Engineer: The surface our antibody Fv covers is mostly helical, with a short stretch of loop, and mixes acidic and basic side chains with exposed hydrophobic ones. It belongs to a ribbon-helix-helix CopG family protein from Lacrimispora.

The target sequence is: MEITKKITIRCPQDRYINLKEKLEKLNMTQSEYLNTLIENDLKDNNVVLNQKELICAISKISTCINHLGENYPEDEDVMKLKEEVRSSWRILS

The starting Fv is: VH: QVQLVQSGAEVKKPGSSVKVSCKASGGRFSRYAYGWVRQAPGQGLEWMGVIDLTYGTTDYPQRFQGRVTITADESTATAYMELRSLRSDDTAVYYCARPDSVASGGYLIRYWGQGTLVTVSS VL: DIQMTQSPSSLSASVGDRVTITCRASDMIFGLLNWYQHKPGEAPKLLIYSSSFLKTGVPSRFSGSGSGTDFTLTINNLQPEDFATYYCQQEFSPDGSFGGGTKVEIK

Analyst: All structures and binding outcomes here come from a model, and none is measured. Numbering runs sequentially along each chain. Binder residues carry VH or VL, and unlabelled residues are the target's. Each design is compared with the parent sequence, the best one so far.

Engineer: What does VH Y55F + VH A103T do?

Analyst: It is predicted to bind better and becomes the parent sequence. In CDR-H2, VH Phe55 still rests against Arg86 but gives up the tyrosine's Arg90 contact and hydrogen bond to the Glu83 backbone. In CDR-H3, VH Thr103 trades alanine's contacts with Ser62, Ile65 and Lys82 for packing on Trp89 and a backbone hydrogen bond to Arg86. VH Asp100 also gains a salt bridge to Lys82. The rearranged loop may drive the gain, but neither mutation is isolated.

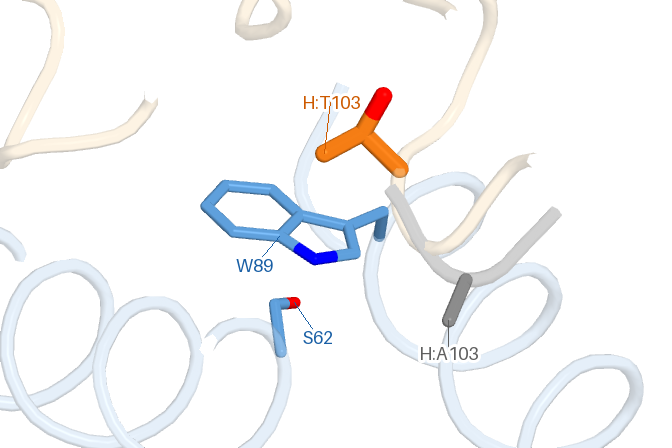
VH A103T near target Ser62 and Trp89, with the old binder laid onto the new pose, the old side chain gray, the new one orange and target residues blue. The close-ups each come from a single predicted structure, whose polar contacts are dashed; the discussion ignores those that don't recur across predictions.

Engineer: And VH Y32F + VL S50E?

Analyst: Predicted binding is sharply reduced, with no reliable bound arrangement. In CDR-H1, VH Tyr32 hydrogen-bonds to Glu74, which a phenylalanine side chain cannot do. In CDR-L2, VL Ser50 touches Thr63 and hydrogen-bonds to Asn66, where a longer, charged glutamate may not fit.

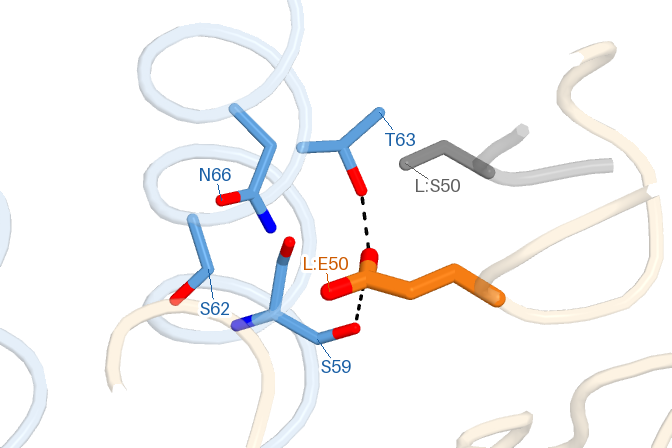
VL S50E beside target Ser59, Ser62, Thr63 and Asn66.

Engineer: How about VH R31Y + VL I29V?

Analyst: That is a predicted gain, and both mutations carry forward. In CDR-H1, VH Tyr31 gives up arginine's salt bridge to Glu76, keeps the Met79 contact and adds Glu74. VH Arg28 and VH Tyr32 also gain contacts with Glu74, suggesting that the ring helps seat this loop. VL position 29, in CDR-L1, has no lasting target contact before or after, though an indirect contribution is possible.

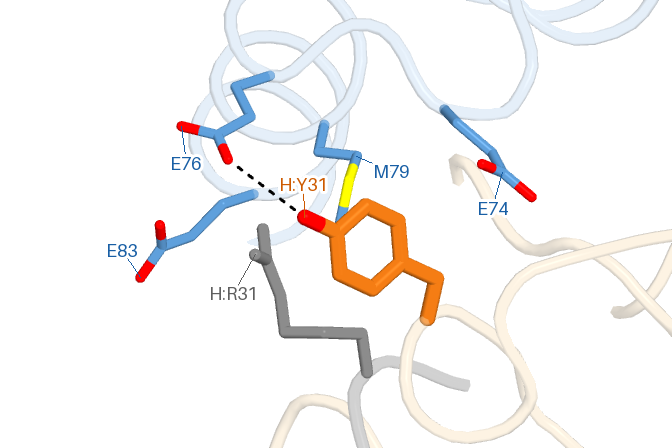
VH R31Y with target Glu74, Glu76, Met79 and Glu83.

Engineer: What happens with VH R110K + VL S50T?

Analyst: The pair is expected to reduce affinity greatly, and the complex becomes uncertain. VH Arg110, in CDR-H3, lies against Gly69 and Glu70, forms a salt bridge with Glu70 and hydrogen-bonds to the Asn66 backbone. Lysine keeps the charge but lacks arginine's flat array of hydrogen-bond donors. Threonine at VL position 50 adds a methyl that could crowd Thr63 or Asn66.

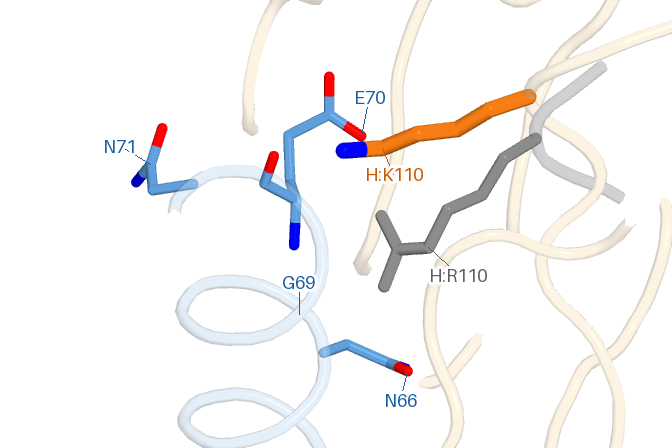
VH R110K laid onto the parent pose, with target Asn66, Gly69, Glu70 and Asn71.

Engineer: And VH F55K + VH R110Y?

Analyst: This design is predicted to bind far worse and has no dependable pose. VH Phe55 lies against Glu83 and Arg86 in the parent sequence, so lysine would put a positive charge near that arginine. VH Tyr110 cannot form the Glu70 salt bridge. Either could account for the loss.

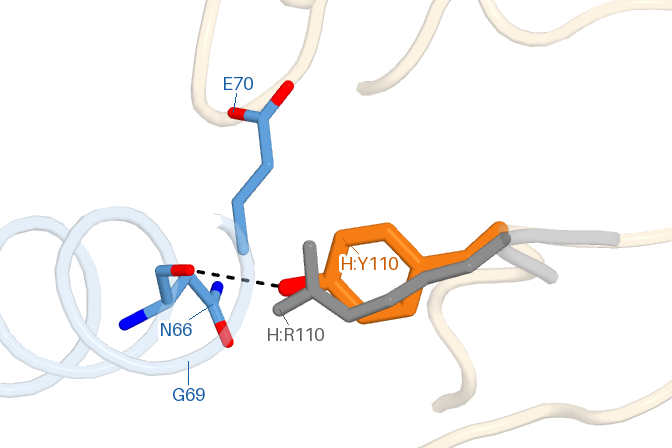
VH R110Y beside target Asn66, Gly69 and Glu70.

Engineer: What about VH T54F + VH R110Q?

Analyst: It gives a large predicted loss, with the placement unresolved. VH Thr54, in CDR-H2, makes no stable target contact, so the ring's effect is unclear. VH Gln110 can donate hydrogen bonds but is shorter than arginine and neutral, probably a poorer partner for Glu70.

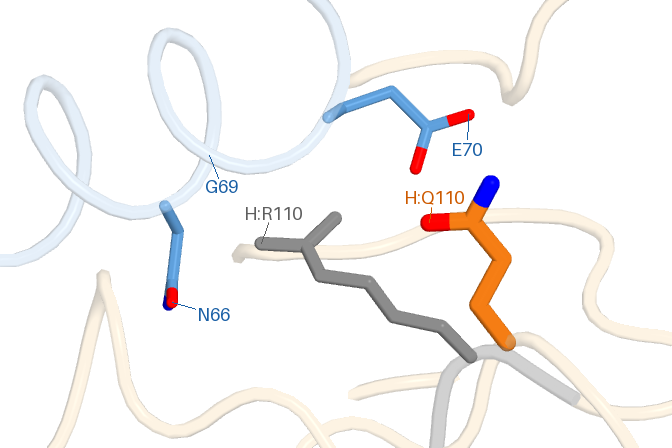
VH R110Q overlaid on the parent pose, near target Asn66, Gly69 and Glu70.

Engineer: How does VH D100R + VH R110T fare?

Analyst: Predicted binding falls steeply, and no trustworthy complex emerges. These CDR-H3 mutations remove the salt bridges from VH Asp100 to Lys82 and from VH Arg110 to Glu70. The new VH Arg100 may also repel Lys82.

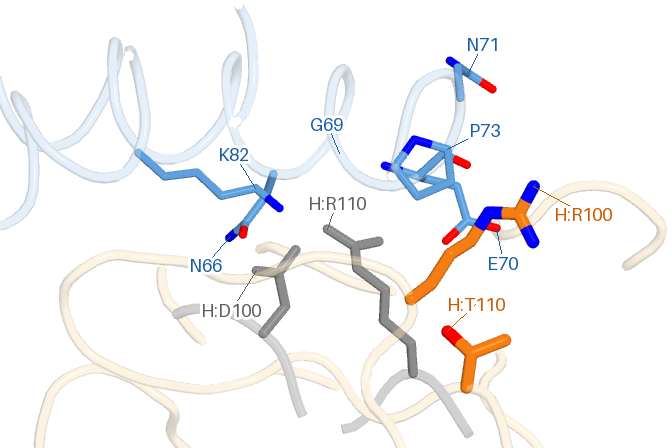
VH D100R + VH R110T laid onto the parent pose, with target Asn66, Gly69, Glu70, Asn71, Pro73 and Lys82.

Engineer: And VH R28P + VL F92K?

Analyst: Expected affinity is much lower, without a clear binding mode. In CDR-H1, VH Arg28 meets Glu74 through packing and a backbone hydrogen bond, which proline could disturb because it restricts the backbone and lacks an amide hydrogen. In CDR-L3, VL Phe92 leans on Trp89, and lysine is probably a poor substitute for its ring.

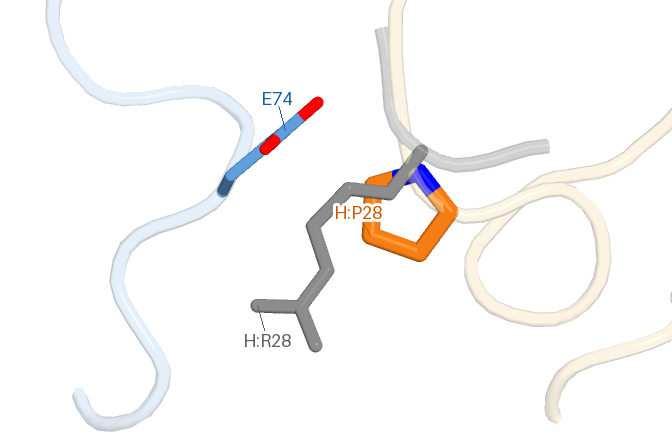
VH R28P superimposed on the parent pose beside target Glu74.

Engineer: What does VH Y32F + VL Y49G give?

Analyst: A large predicted loss, with no convincing pose. VH Phe32 again lacks the hydroxyl for Glu74. VL Tyr49 is a framework residue, yet it spans Asn66, His67 and Glu70 and hydrogen-bonds to His67. Glycine would likely leave a gap there.

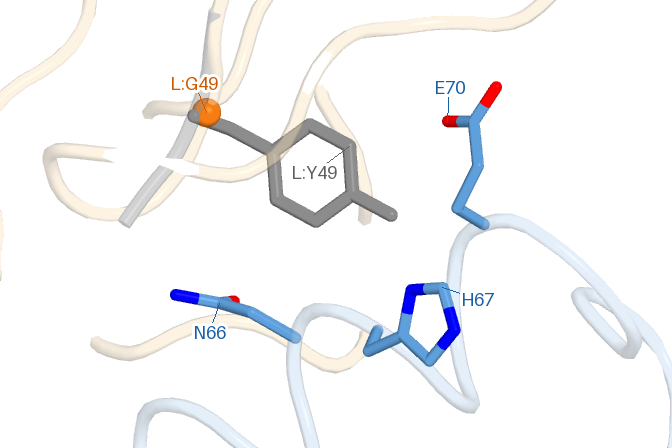
VL Y49G laid onto the parent pose, with target Asn66, His67 and Glu70.

Engineer: How about VH V102T + VL F53Y?

Analyst: It is predicted to bind much worse and cannot be placed reliably. VH Val102, in CDR-H3, nestles against Ser62, Ile65 and Asn66, while VL Phe53, in CDR-L2, touches His67. Each mutation introduces a hydroxyl at a packing contact, which may be costly if it is buried without a partner.

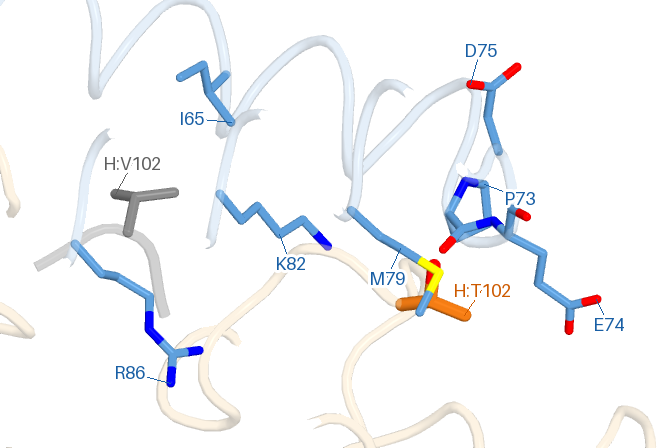
VH V102T overlaid on the parent pose, with target Ile65, Pro73, Glu74, Asp75, Met79, Lys82 and Arg86.

Engineer: And VH Y32V + VL Y49H?

Analyst: Predicted binding is greatly reduced, and the pose is again uncertain. VH Val32 has no side-chain donor for Glu74. VL His49 remains aromatic, but its smaller ring may not cover Asn66, His67 and Glu70 as tyrosine does.

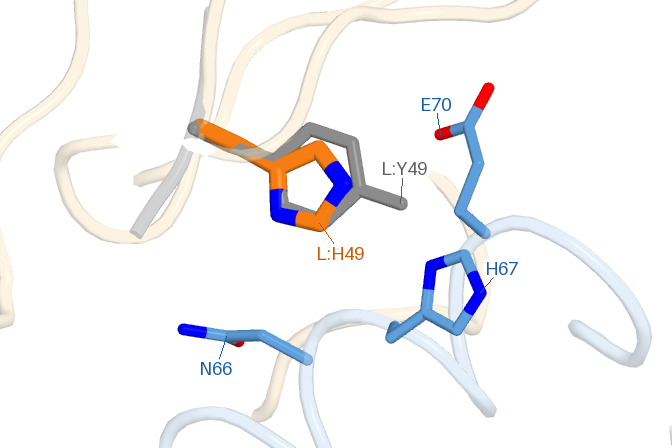
VL Y49H laid onto the parent pose, near target Asn66, His67 and Glu70.

Engineer: What happens with VH G27F + VL T56S?

Analyst: The pair is expected to reduce affinity strongly. VH position 27, in CDR-H1, only grazes Glu74 either way, and VL Ser56, in CDR-L2, keeps threonine's hydrogen bonds to Glu70. VH Tyr31 loses Glu74, while VH Arg28 gains a salt bridge to Glu76 and VH Tyr32 a hydrogen bond to the Pro73 backbone. These contacts do not explain so large a loss.

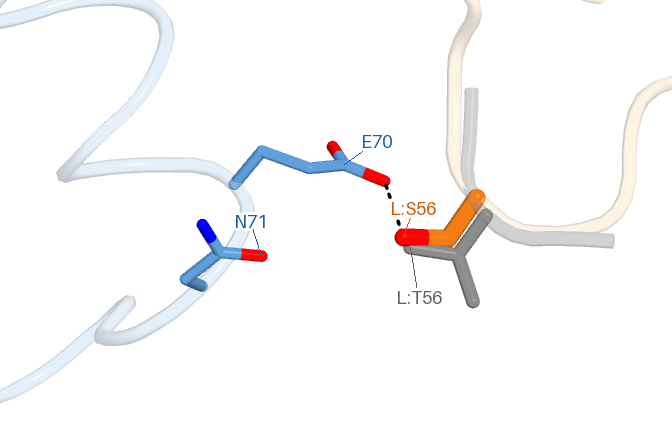
VL T56S beside target Glu70 and Asn71.

Engineer: And VH Y31K + VH R110S?

Analyst: That design is predicted to bind far worse, with no settled complex. Lysine removes the ring against Glu74 and Met79, and serine is short and uncharged where arginine meets Glu70. Every replacement of VH Arg110 accompanies a large predicted loss, which implicates it, although each comes with another mutation.

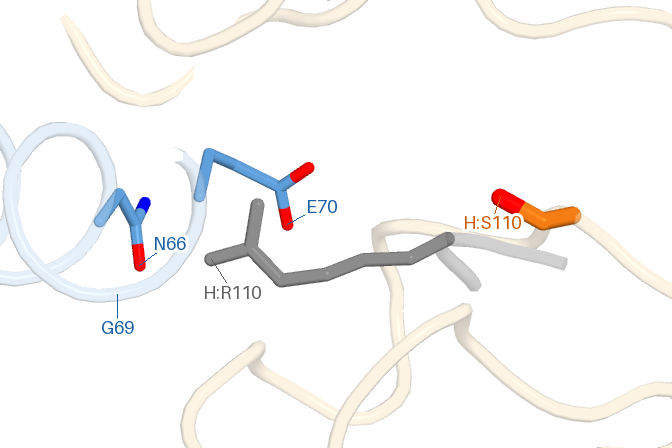
VH R110S with target Asn66, Gly69 and Glu70.

Engineer: What about VH S101R + VH S104L?

Analyst: Predicted binding drops sharply. In CDR-H3, VH Ser101 only brushes Lys82 and Arg86, whereas arginine presses against Arg86, probably with charge repulsion. VH Leu104 keeps serine's contacts with Trp89 and Arg90. VH Arg28 and VH Tyr31 also lose their hold on Glu74, which may add to the cost.

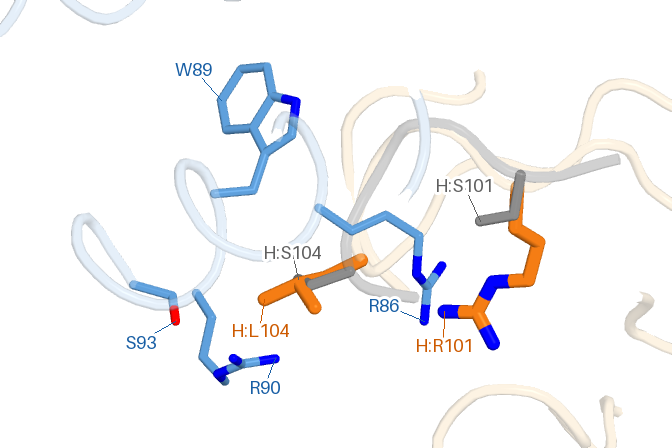
VH S101R + VH S104L near target Arg86, Trp89, Arg90 and Ser93.

Engineer: How does VH Y32H + VH V102A fare?

Analyst: It is predicted to bind worse. VH His32 loses tyrosine's hydrogen bond and packing with Glu74 and scarcely reaches Met79, while VH Arg28 and VH Tyr31 also stop packing on Glu74. VH Ala102 loses Asn66 but keeps Ser62 and Ile65 and makes backbone hydrogen bonds to Ser62 and Trp89. The loosened CDR-H1 is a plausible cause.

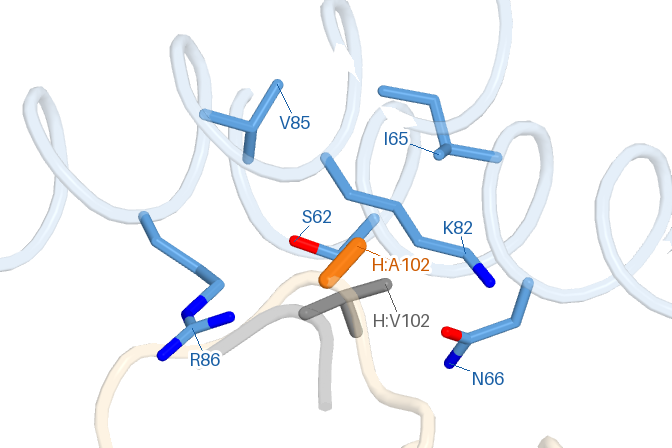
VH V102A among target Ser62, Ile65, Asn66, Lys82, Val85 and Arg86.

Engineer: And VH F55Q + VH P99A?

Analyst: Predicted binding is improved, and this becomes the parent sequence. VH Gln55 stays against Arg86 but leaves Glu83, and its neutral amide may suit these charged surroundings. VH position 99 has no persistent target contact either way, but removing proline may let CDR-H3 settle differently. VH Val102 gains a backbone hydrogen bond to Ser62, yet VH Thr103 eases off Trp89, VH Ser104 leaves Arg90, and VH Arg110 nears the like-charged Lys82. These mixed changes do not clearly explain the gain.

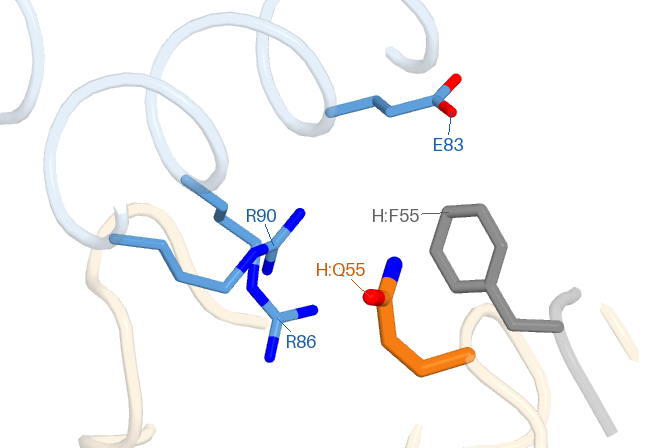
VH F55Q with target Glu83, Arg86 and Arg90.

Engineer: What does VH T103D + VL F92M do?

Analyst: It brings a large predicted loss. VH Thr103 only skims Arg86 and Trp89, whereas aspartate sits against Trp89. VL Met92 still touches that tryptophan, VL Phe30 joins it, and VH Thr54 gains a hydrogen bond to Arg86, but VH Val102 loses Val85. A charge against the indole, or the missing aromatic partner, may outweigh the added contacts.

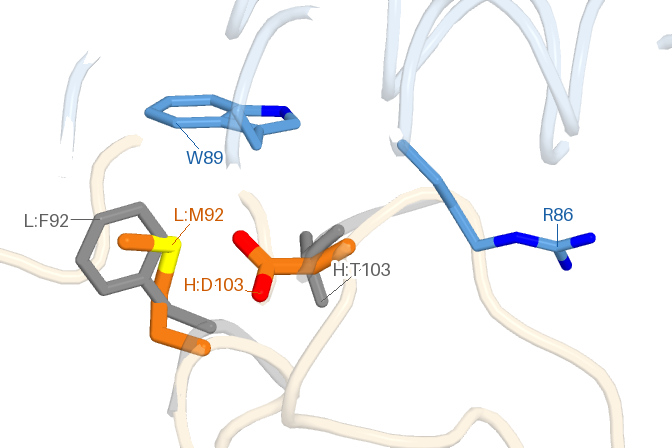
VH T103D + VL F92M beside target Arg86 and Trp89.

Engineer: Which design is best overall?

Analyst: The one carrying VH R31Y + VH Y55Q + VH P99A + VH A103T + VL I29V. It is predicted to bind far better than the start, with a confidently modelled interface.

Its sequence is: VH: QVQLVQSGAEVKKPGSSVKVSCKASGGRFSYYAYGWVRQAPGQGLEWMGVIDLTQGTTDYPQRFQGRVTITADESTATAYMELRSLRSDDTAVYYCARADSVTSGGYLIRYWGQGTLVTVSS VL: DIQMTQSPSSLSASVGDRVTITCRASDMVFGLLNWYQHKPGEAPKLLIYSSSFLKTGVPSRFSGSGSGTDFTLTINNLQPEDFATYYCQQEFSPDGSFGGGTKVEIK

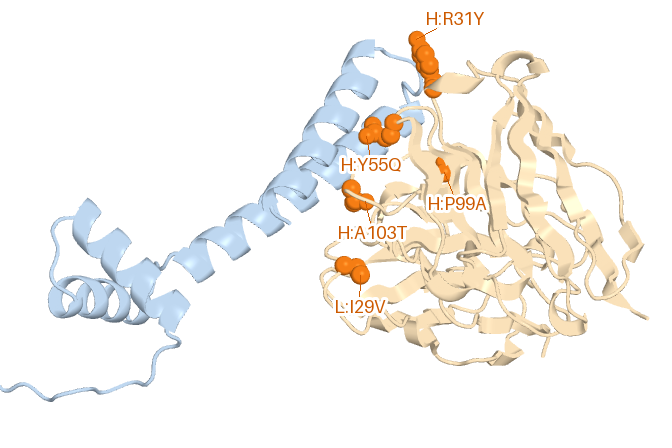
The whole final complex, with the target pale blue, the binder pale orange and side chains that differ from the start as orange spheres.

Engineer: What does this target want from a binder?

Analyst: The mutations come in pairs, so individual preferences are inferences. The predictions favor arginine at VH position 110 for Glu70, aspartate at VH position 100 for Lys82, and tyrosines at VH positions 31 and 32 around Glu74. Along the helix from Ser62 to Glu70, they favor a small hydrophobic VH Val102, a compact polar VL Ser50, and the rings of VL Tyr49 and VL Phe53. VL Phe30 covers Ile55, Cys56 and Ser59, and VL Phe92 gives Trp89 an aromatic partner. VH position 55 can meet Arg86 with a neutral side chain and needs no ring.

They disfavor added positive charge near Lys82 or Arg86, charged groups against Trp89, and new hydroxyls at packing contacts. Even conservative swaps call for caution, since several accompany large predicted losses.